A binder at this site has to cover exposed hydrophobic side chains while satisfying the charges and backbone groups around them, on a surface made of loop, helix and strand. The target is a polymerase beta nucleotidyltransferase domain-containing protein from Ectothiorhodospiraceae.

Target sequence: MILEMSDSPLATLLRTRLAEQDAVIAAYLFGSHARGEAGPDSDIDLAVLTTEPMSRSLLDPLARLEMDLSDTPGRRVDLVDLHSAPPDLVHRILRDGHLLLDRDPDRRAVFEVAARNAYFDVLPYLQEYRRGARSH

Starting minibinder, 90 residues: SRRRRRRWVNKHKERLRNDVQDLKRQSDDKDLLNEILEIIEDMNVDTIGEALERIIELLEKVLAKASPDRKDFSETIKELIERVKRLARQ

Modelled complex:
């Protein structure tokens, strides 16, 4: 079990670079790195909560940060915008992810409530689809 | 890995498509931008390097044909060219 992810050189680098972006309210490390299962070639999965949704554009400042972080050989960073991620992915990130940065705990709490409500809204449909796929 | 590379390609196809479509909504001359959009839709993990180089060439032509008094349009194209050149090196 890895208990010191927040102090690792990787976590420190990510926290520092994300903190330079004023729009970032909160950020999470998730995926294989958060589970302690990362290999040398594993993607670094980051999720951000921003003051406004990221644009789906090469010109977005966080798209540039993603490019900058990915320039290091052997380091591929996938950055997820929590505003636009599917509710089931957001739910898993909030459940299992490691909080790297939290600039505004009150706004983060409001977001988490909204994300939980969005997940419960789709949960019956996810369960029905899975049952239907299984019976066919 | 190839799976990781494919995800990277698809993400940047979406970003680039949206940027070029936005330029197209701002442009009276849509022919070069439509050609760029076709290249974007056809590119894949095996062809993206050549595709990005061709897209850069076409964007430079769009920039060269832009009216001198369309400064915001020209600056957006210049920035987009720089970002695409950066992608081409990754």

All structures and outcomes here come from computational prediction of the interface, not from measurement.

The binder uses helices 1 and 4. Helix 1 runs from the target's acidic Asp43 and Asp78 to its loop at Arg56, Ser57 and Leu58. Helix 4 meets target Leu58 and Leu59 and follows the target helix bearing Arg64, Met67 and Asp68. Each round modifies the current lead, initially this starting design.

Round 1 changes lysine 11 to glutamine, and predicted binding is about the same. This helix 1 position gives up salt bridges to target Glu66 and Asp78, but binder Arg4 gains bridges to target Asp45 and Asp78, which may compensate. The replacement is not kept.

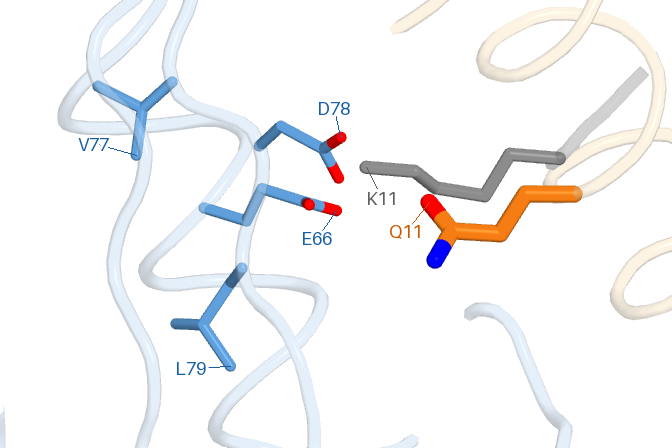
Lysine 11 to glutamine near target Glu66 and Asp78, with the old side chain gray, the new one orange and target residues blue. Only one of the repeated predictions is pictured each time, with dashes for its possible hydrogen bonds; only those that persist from model to model count as bonds in the text.

Round 2 combines arginine 4 to leucine, lysine 11 to phenylalanine and glutamine 90 to leucine. Predicted binding is much weaker. Positions 4 and 11 lose their salt bridges to target Asp43, Glu66 and Asp78, and position 90 loses its hydrogen bond to target Asp71. New packing against target Met54 and Ser70 apparently cannot repay those polar losses, and the set is dropped.

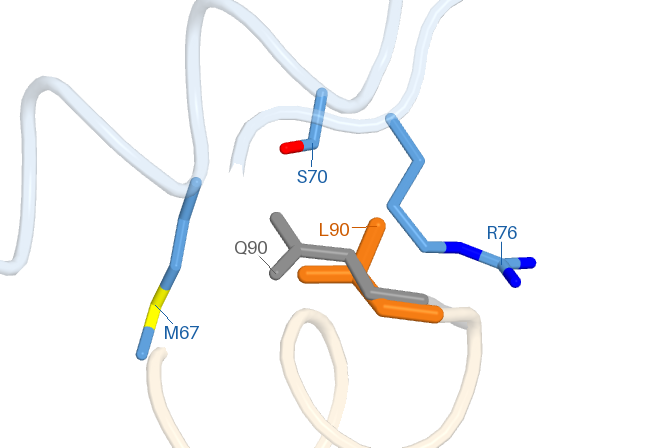
Glutamine 90 to leucine near target Met67, Ser70 and Arg76, with the old binder overlaid on the new pose.

In round 3, glutamine 90 to asparagine is predicted to improve binding, giving a new lead. The binder's last residue trades hydrogen bonds with target Met67 and Asp71 for one from its backbone to target Arg76, while binder Arg86 settles against target Met67. The benefit may therefore be indirect.

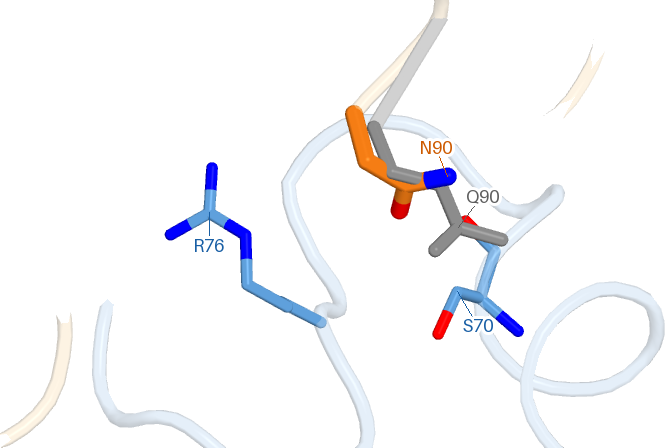
Glutamine 90 to asparagine near target Ser70 and Arg76, with the old binder overlaid on the new pose.

Round 4 takes aspartate 19 to leucine, which is predicted to impair binding severely and is discarded. From helix 1, Asp19 hydrogen-bonds to target Ser57 and the backbone of target Leu58. Leucine's side chain cannot make such bonds, a likely reason that no reliable binding arrangement emerges.

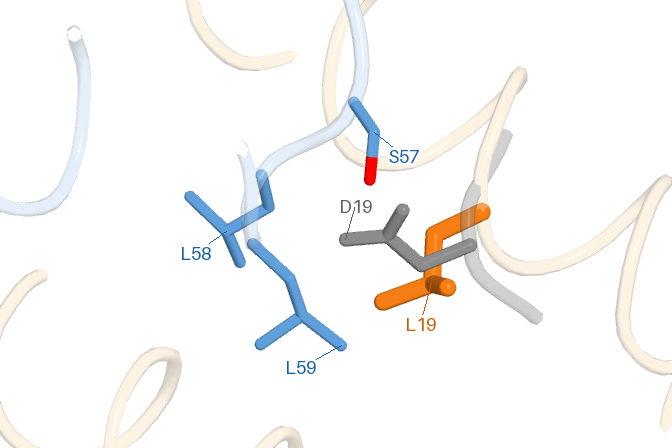
Aspartate 19 to leucine beside target Ser57, Leu58 and Leu59.

Round 5 joins asparagine 18 to aspartate, aspartate 19 to asparagine and arginine 83 to aspartate. Predicted binding is far weaker, so the current lead stays. Each original residue hydrogen-bonds to the target loop's backbone, at Arg56 or Leu58. The variant cannot be placed with confidence, and no single replacement can be blamed.

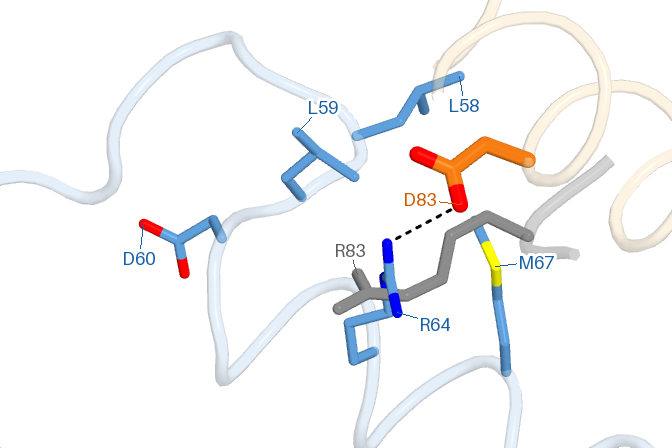
Arginine 83 to aspartate near target Leu58, Arg64 and Met67.

Round 6 brings arginine 15 to tyrosine, glutamate 79 to methionine and arginine 83 to glutamine. Predicted binding is stronger, and all three carry forward. Tyr15 loses a salt bridge to target Glu66 but still lies along the loop and reaches target Ala63, while binder His12 hydrogen-bonds to that glutamate. On helix 4, Met79 keeps contact with target Leu59, and Gln83 gives up a hydrogen bond but removes a positive charge beside target Arg64. Better packing and less repulsion may both contribute.

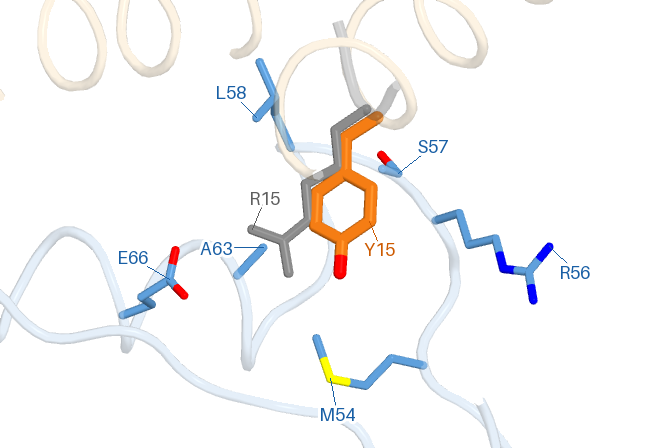
Arginine 15 to tyrosine among target Arg56, Leu58, Ala63 and Glu66.

Round 7, asparagine 18 to glutamine, leaves predicted binding essentially unchanged. The longer amide loses the hydrogen bond to the backbone of target Arg56, suggesting that this bond is dispensable. The current lead keeps asparagine.

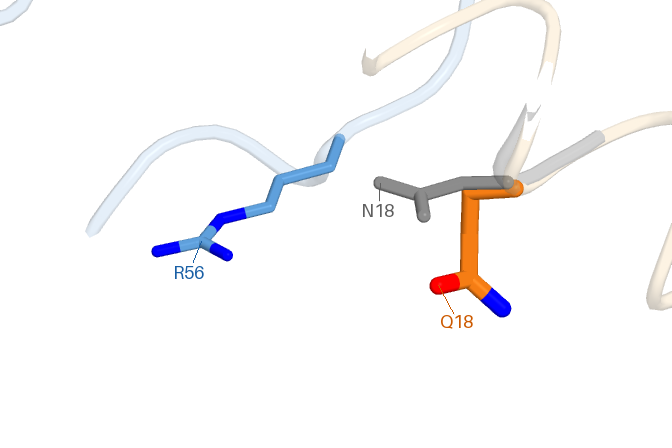
Asparagine 18 to glutamine beside target Arg56.

In round 8, arginine 4 to asparagine, glutamate 14 to aspartate and aspartate 19 to glycine are together predicted to impair binding. Asp14 preserves the salt bridge to target Arg56. However, Asn4 loses the bridge to target Asp45, and Gly19 loses the hydrogen bonds to the target loop, making these the likelier causes. None is kept.

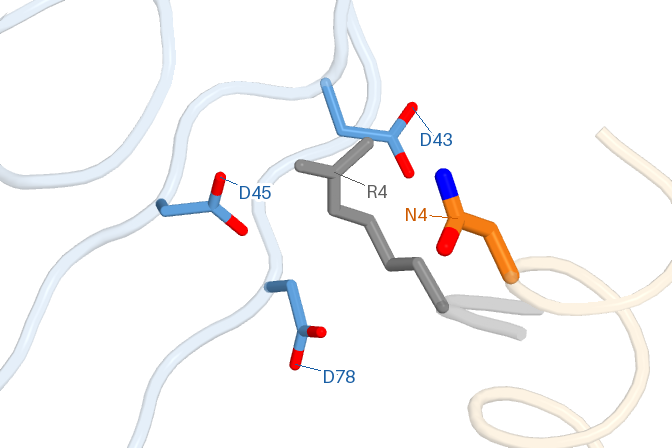
Arginine 4 to asparagine near target Asp43, Asp45 and Asp78.

Round 9 changes tyrosine 15 to tryptophan, and predicted binding holds about level. The larger ring keeps tyrosine's contacts and adds target Met54, with no evident benefit from the extra reach. Tyrosine stays.

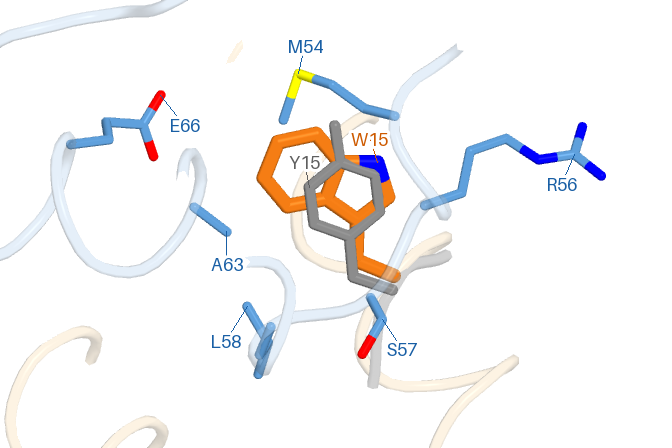
Tyrosine 15 to tryptophan among target Met54, Arg56, Leu58 and Ala63.

Round 10 changes tyrosine 15 to valine, and predicted binding is weaker. Valine still touches the loop but misses target Ala63, and binder His12 loses its hydrogen bond to target Glu66. A small branched side chain probably covers this surface less well than a ring, and it is not adopted.

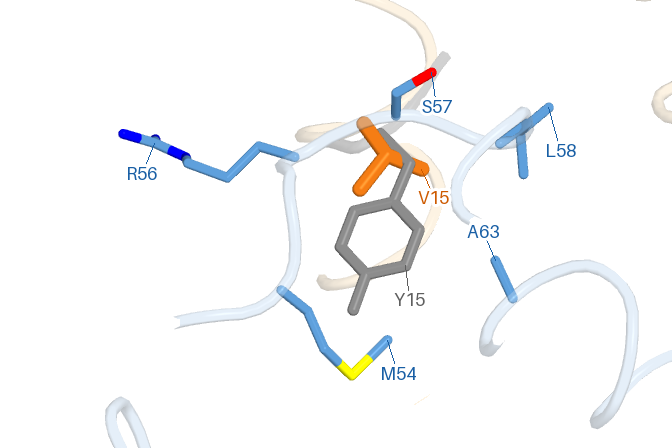
Tyrosine 15 to valine among target Arg56, Ser57, Leu58 and Ala63.

Round 11 combines arginine 7 to lysine, tyrosine 15 to phenylalanine, glutamine 83 to arginine and asparagine 90 to glutamine. Predicted binding is similar, and the current lead stands. Lys7 loses a salt bridge to target Asp78, while position 90 remains loosely engaged. Arg83 hydrogen-bonds to the backbone of target Leu58 but returns positive charge beside target Arg64, effects that may cancel. Phe15 covers the loop without target Ala63, so that contact seems optional.

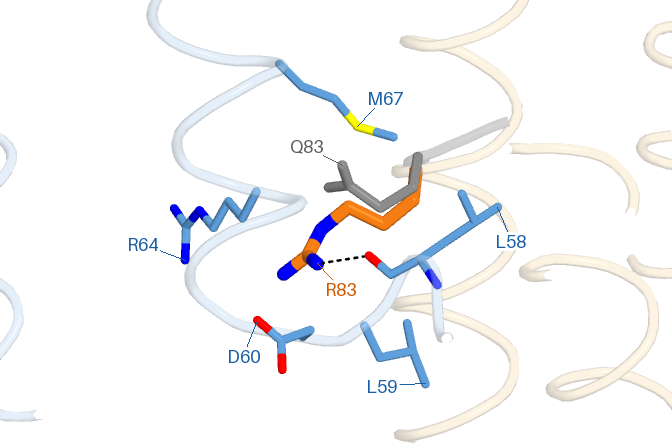
Glutamine 83 to arginine near target Leu58, Arg64 and Met67.

With lysine 11 to histidine, leucine 16 to serine and methionine 79 to glutamate, round 12 gives weaker predicted binding and is set aside. His11 offers a hydrogen bond to target Glu66 in place of lysine's salt bridges, and Ser16 only grazes target Leu58, which leucine helps cover. These losses plausibly outweigh the new salt bridge from Glu79 to target Arg64.

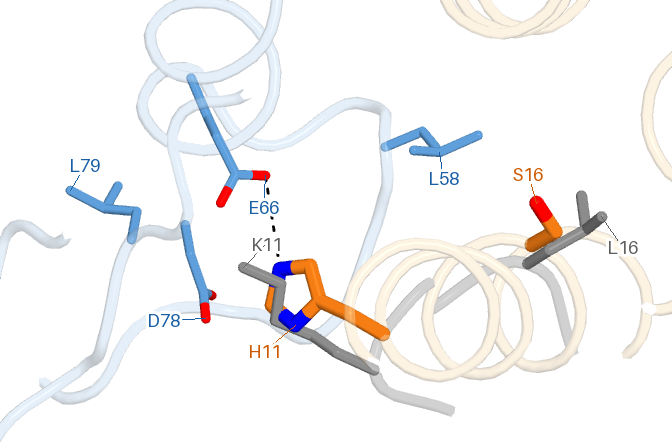
Lysine 11 to histidine and leucine 16 to serine near target Leu58, Glu66 and Asp78.

Round 13 takes leucine 16 to glutamine, aspartate 19 to glutamate, leucine 87 to methionine and asparagine 90 to serine. The set is predicted to impair binding greatly and is dropped. Both leucines rest against target Leu58 in the current lead, and glutamate may be too long for aspartate's hydrogen bonds. Without a dependable model of the complex, the cause remains uncertain.

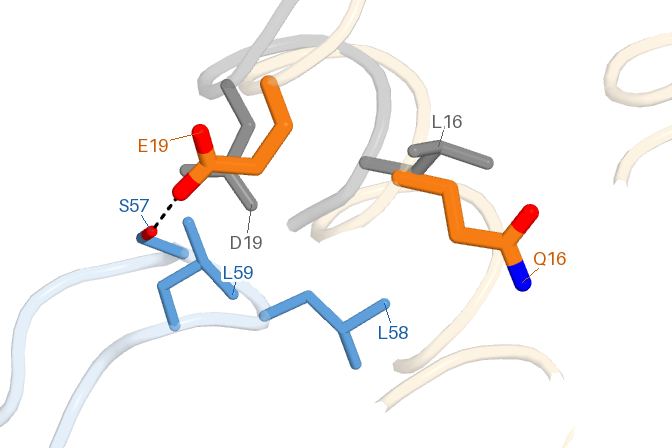
Aspartate 19 to glutamate and leucine 16 to glutamine beside target Ser57, Leu58 and Leu59.

Round 14 takes tryptophan 8 to arginine, methionine 79 to glutamate, arginine 86 to lysine and asparagine 90 to glutamine. The set is predicted to improve binding and becomes the current lead. Where tryptophan simply rests against target Asp78, Arg8 adds hydrogen bonds to target Ser70 and the backbone of target Val77, despite the like charge of target Arg76 nearby. Glu79 pairs with target Arg64, Lys86 keeps the bridge to target Asp68 but not Asp71, and Gln90 engages target Ser70 and Arg76. A richer polar network may explain the gain, though no replacement is tested alone.

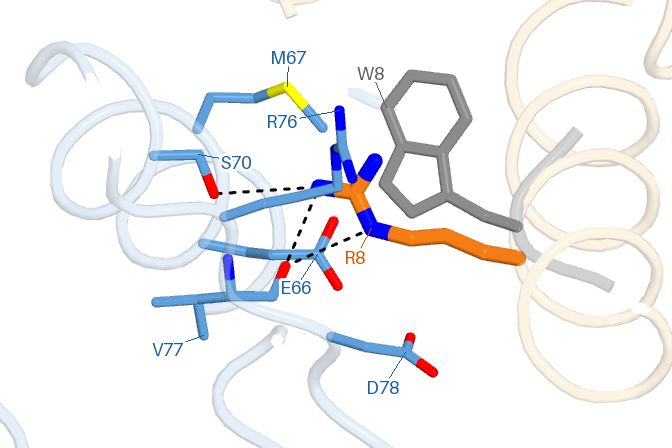
Tryptophan 8 to arginine among target Ser70, Arg76, Val77 and Asp78.

Round 15 combines arginine 8 to isoleucine, histidine 12 to valine, aspartate 19 to serine and glutamate 79 to tyrosine. Predicted binding is much weaker, with no trustworthy placement, and nothing is kept. The hydrocarbon side chains at 8 and 12 cannot hydrogen-bond to target Ser70 and Glu66, and the carboxylates facing target Ser57 and Arg64 disappear. Any of these losses could contribute.

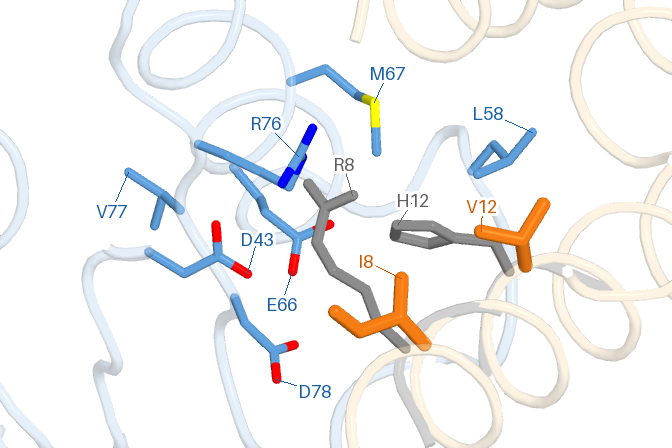
Arginine 8 to isoleucine and histidine 12 to valine near target Glu66, Met67 and Arg76, with the variant overlaid on the earlier pose.

In round 16, glutamate 14 to glycine makes little difference to predicted binding. Both the packing and the salt bridge with target Arg56 vanish, so this pairing appears to add little, perhaps because water competes for the charges. Glutamate is retained.

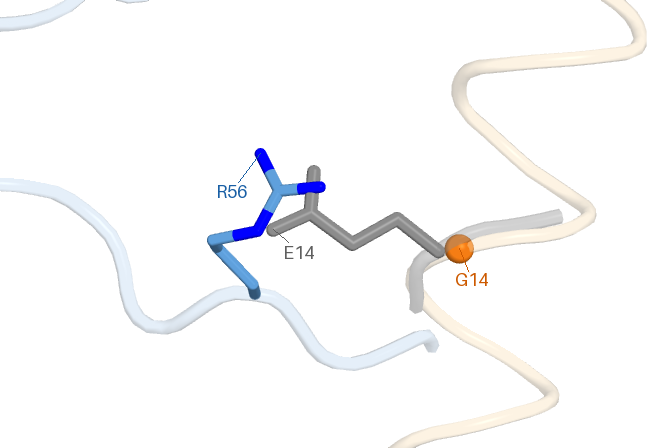
Glutamate 14 to glycine beside target Arg56.

Round 17 brings arginine 3 to isoleucine, tyrosine 15 to lysine, lysine 86 to leucine and glutamine 90 to alanine. Predicted binding is weaker, and the current lead stays. Position 3 has no stable contact either way. Position 15 loses its ring, Leu86 cannot pair with target Asp68, and Ala90 scarcely reaches target Arg76. Binder Arg8 also loses its hydrogen bonds, so the cost may be spread across both helices.

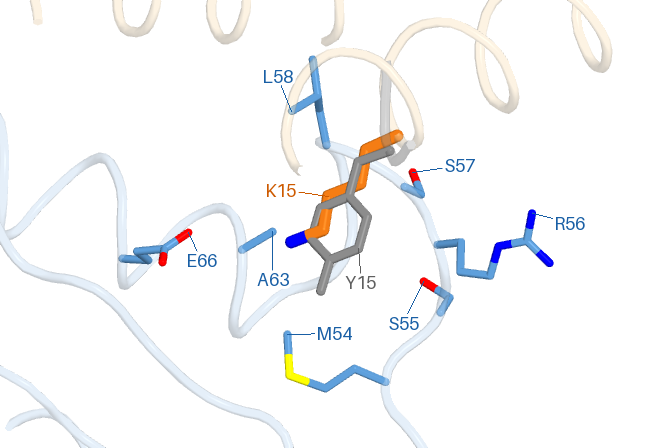
Tyrosine 15 to lysine among target Arg56, Ser57, Leu58 and Ala63.

In round 18, glutamate 14 to arginine, aspartate 19 to tyrosine and lysine 86 to isoleucine are predicted to impair binding sharply and are discarded. No convincing complex emerges. Arg14 might repel target Arg56, and Ile86 cannot bridge to target Asp68, but round 4 suggests that losing Asp19 could be enough.

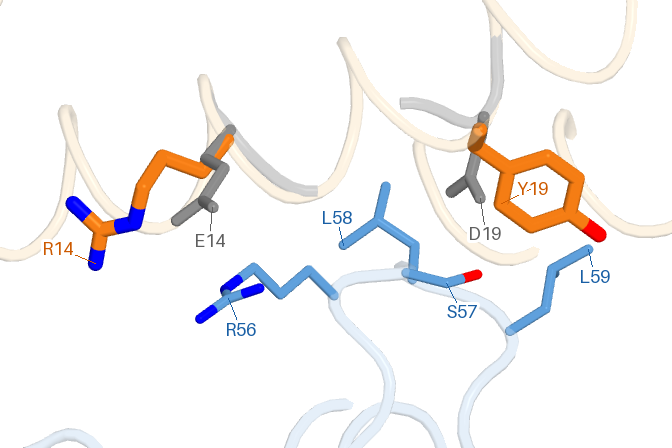
Aspartate 19 to tyrosine and glutamate 14 to arginine near target Arg56, Ser57 and Leu58, with the variant overlaid on the earlier pose.

The best design overall is the one from round 14, with a confidently modelled interface and far stronger predicted binding than the start. Its net replacements are tryptophan 8 to arginine, arginine 15 to tyrosine, arginine 83 to glutamine and arginine 86 to lysine. Positions 79 and 90 are back to their starting residues.

Final sequence: SRRRRRRRVNKHKEYLRNDVQDLKRQSDDKDLLNEILEIIEDMNVDTIGEALERIIELLEKVLAKASPDRKDFSETIKELIEQVKKLARQ

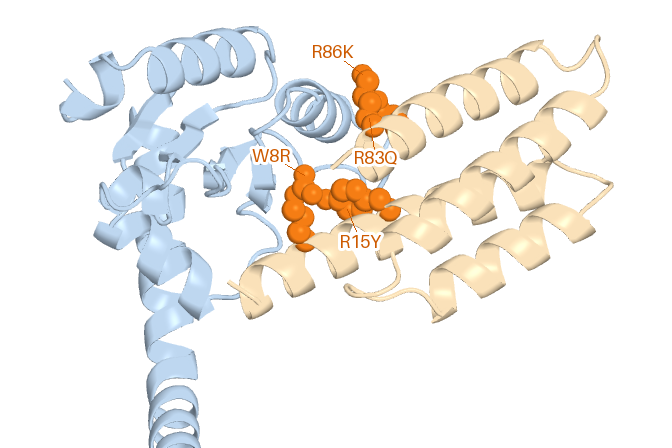
The final complex, with the target pale blue, the binder pale orange and side chains that differ from the start as orange spheres.

At the target's Ser57 and Leu58, the predictions favor aspartate at binder position 19 for hydrogen bonding, an aromatic ring at 15, and hydrophobic cover from binder Leu16 and Leu80. Along the rest of helix 1, they favor positive side chains at 4, 7 and 11 facing the target's acidic residues, with Arg8 and His12 supplying hydrogen bonds. On helix 4, the favored combination sets Glu79 and neutral Gln83 beside target Arg64, Lys86 beside target Asp68, and Leu87 against target Met67. Many of these preferences rest on grouped replacements or on contacts alone.

Binder positions 14 and 18 appear more tolerant, as does 11 when changed alone to glutamine. The predictions argue against shrinking the ring at 15 to a small side chain, against exchanging several polar contacts for hydrophobic ones, and above all against replacing Asp19, since every variant lacking it has weaker predicted binding.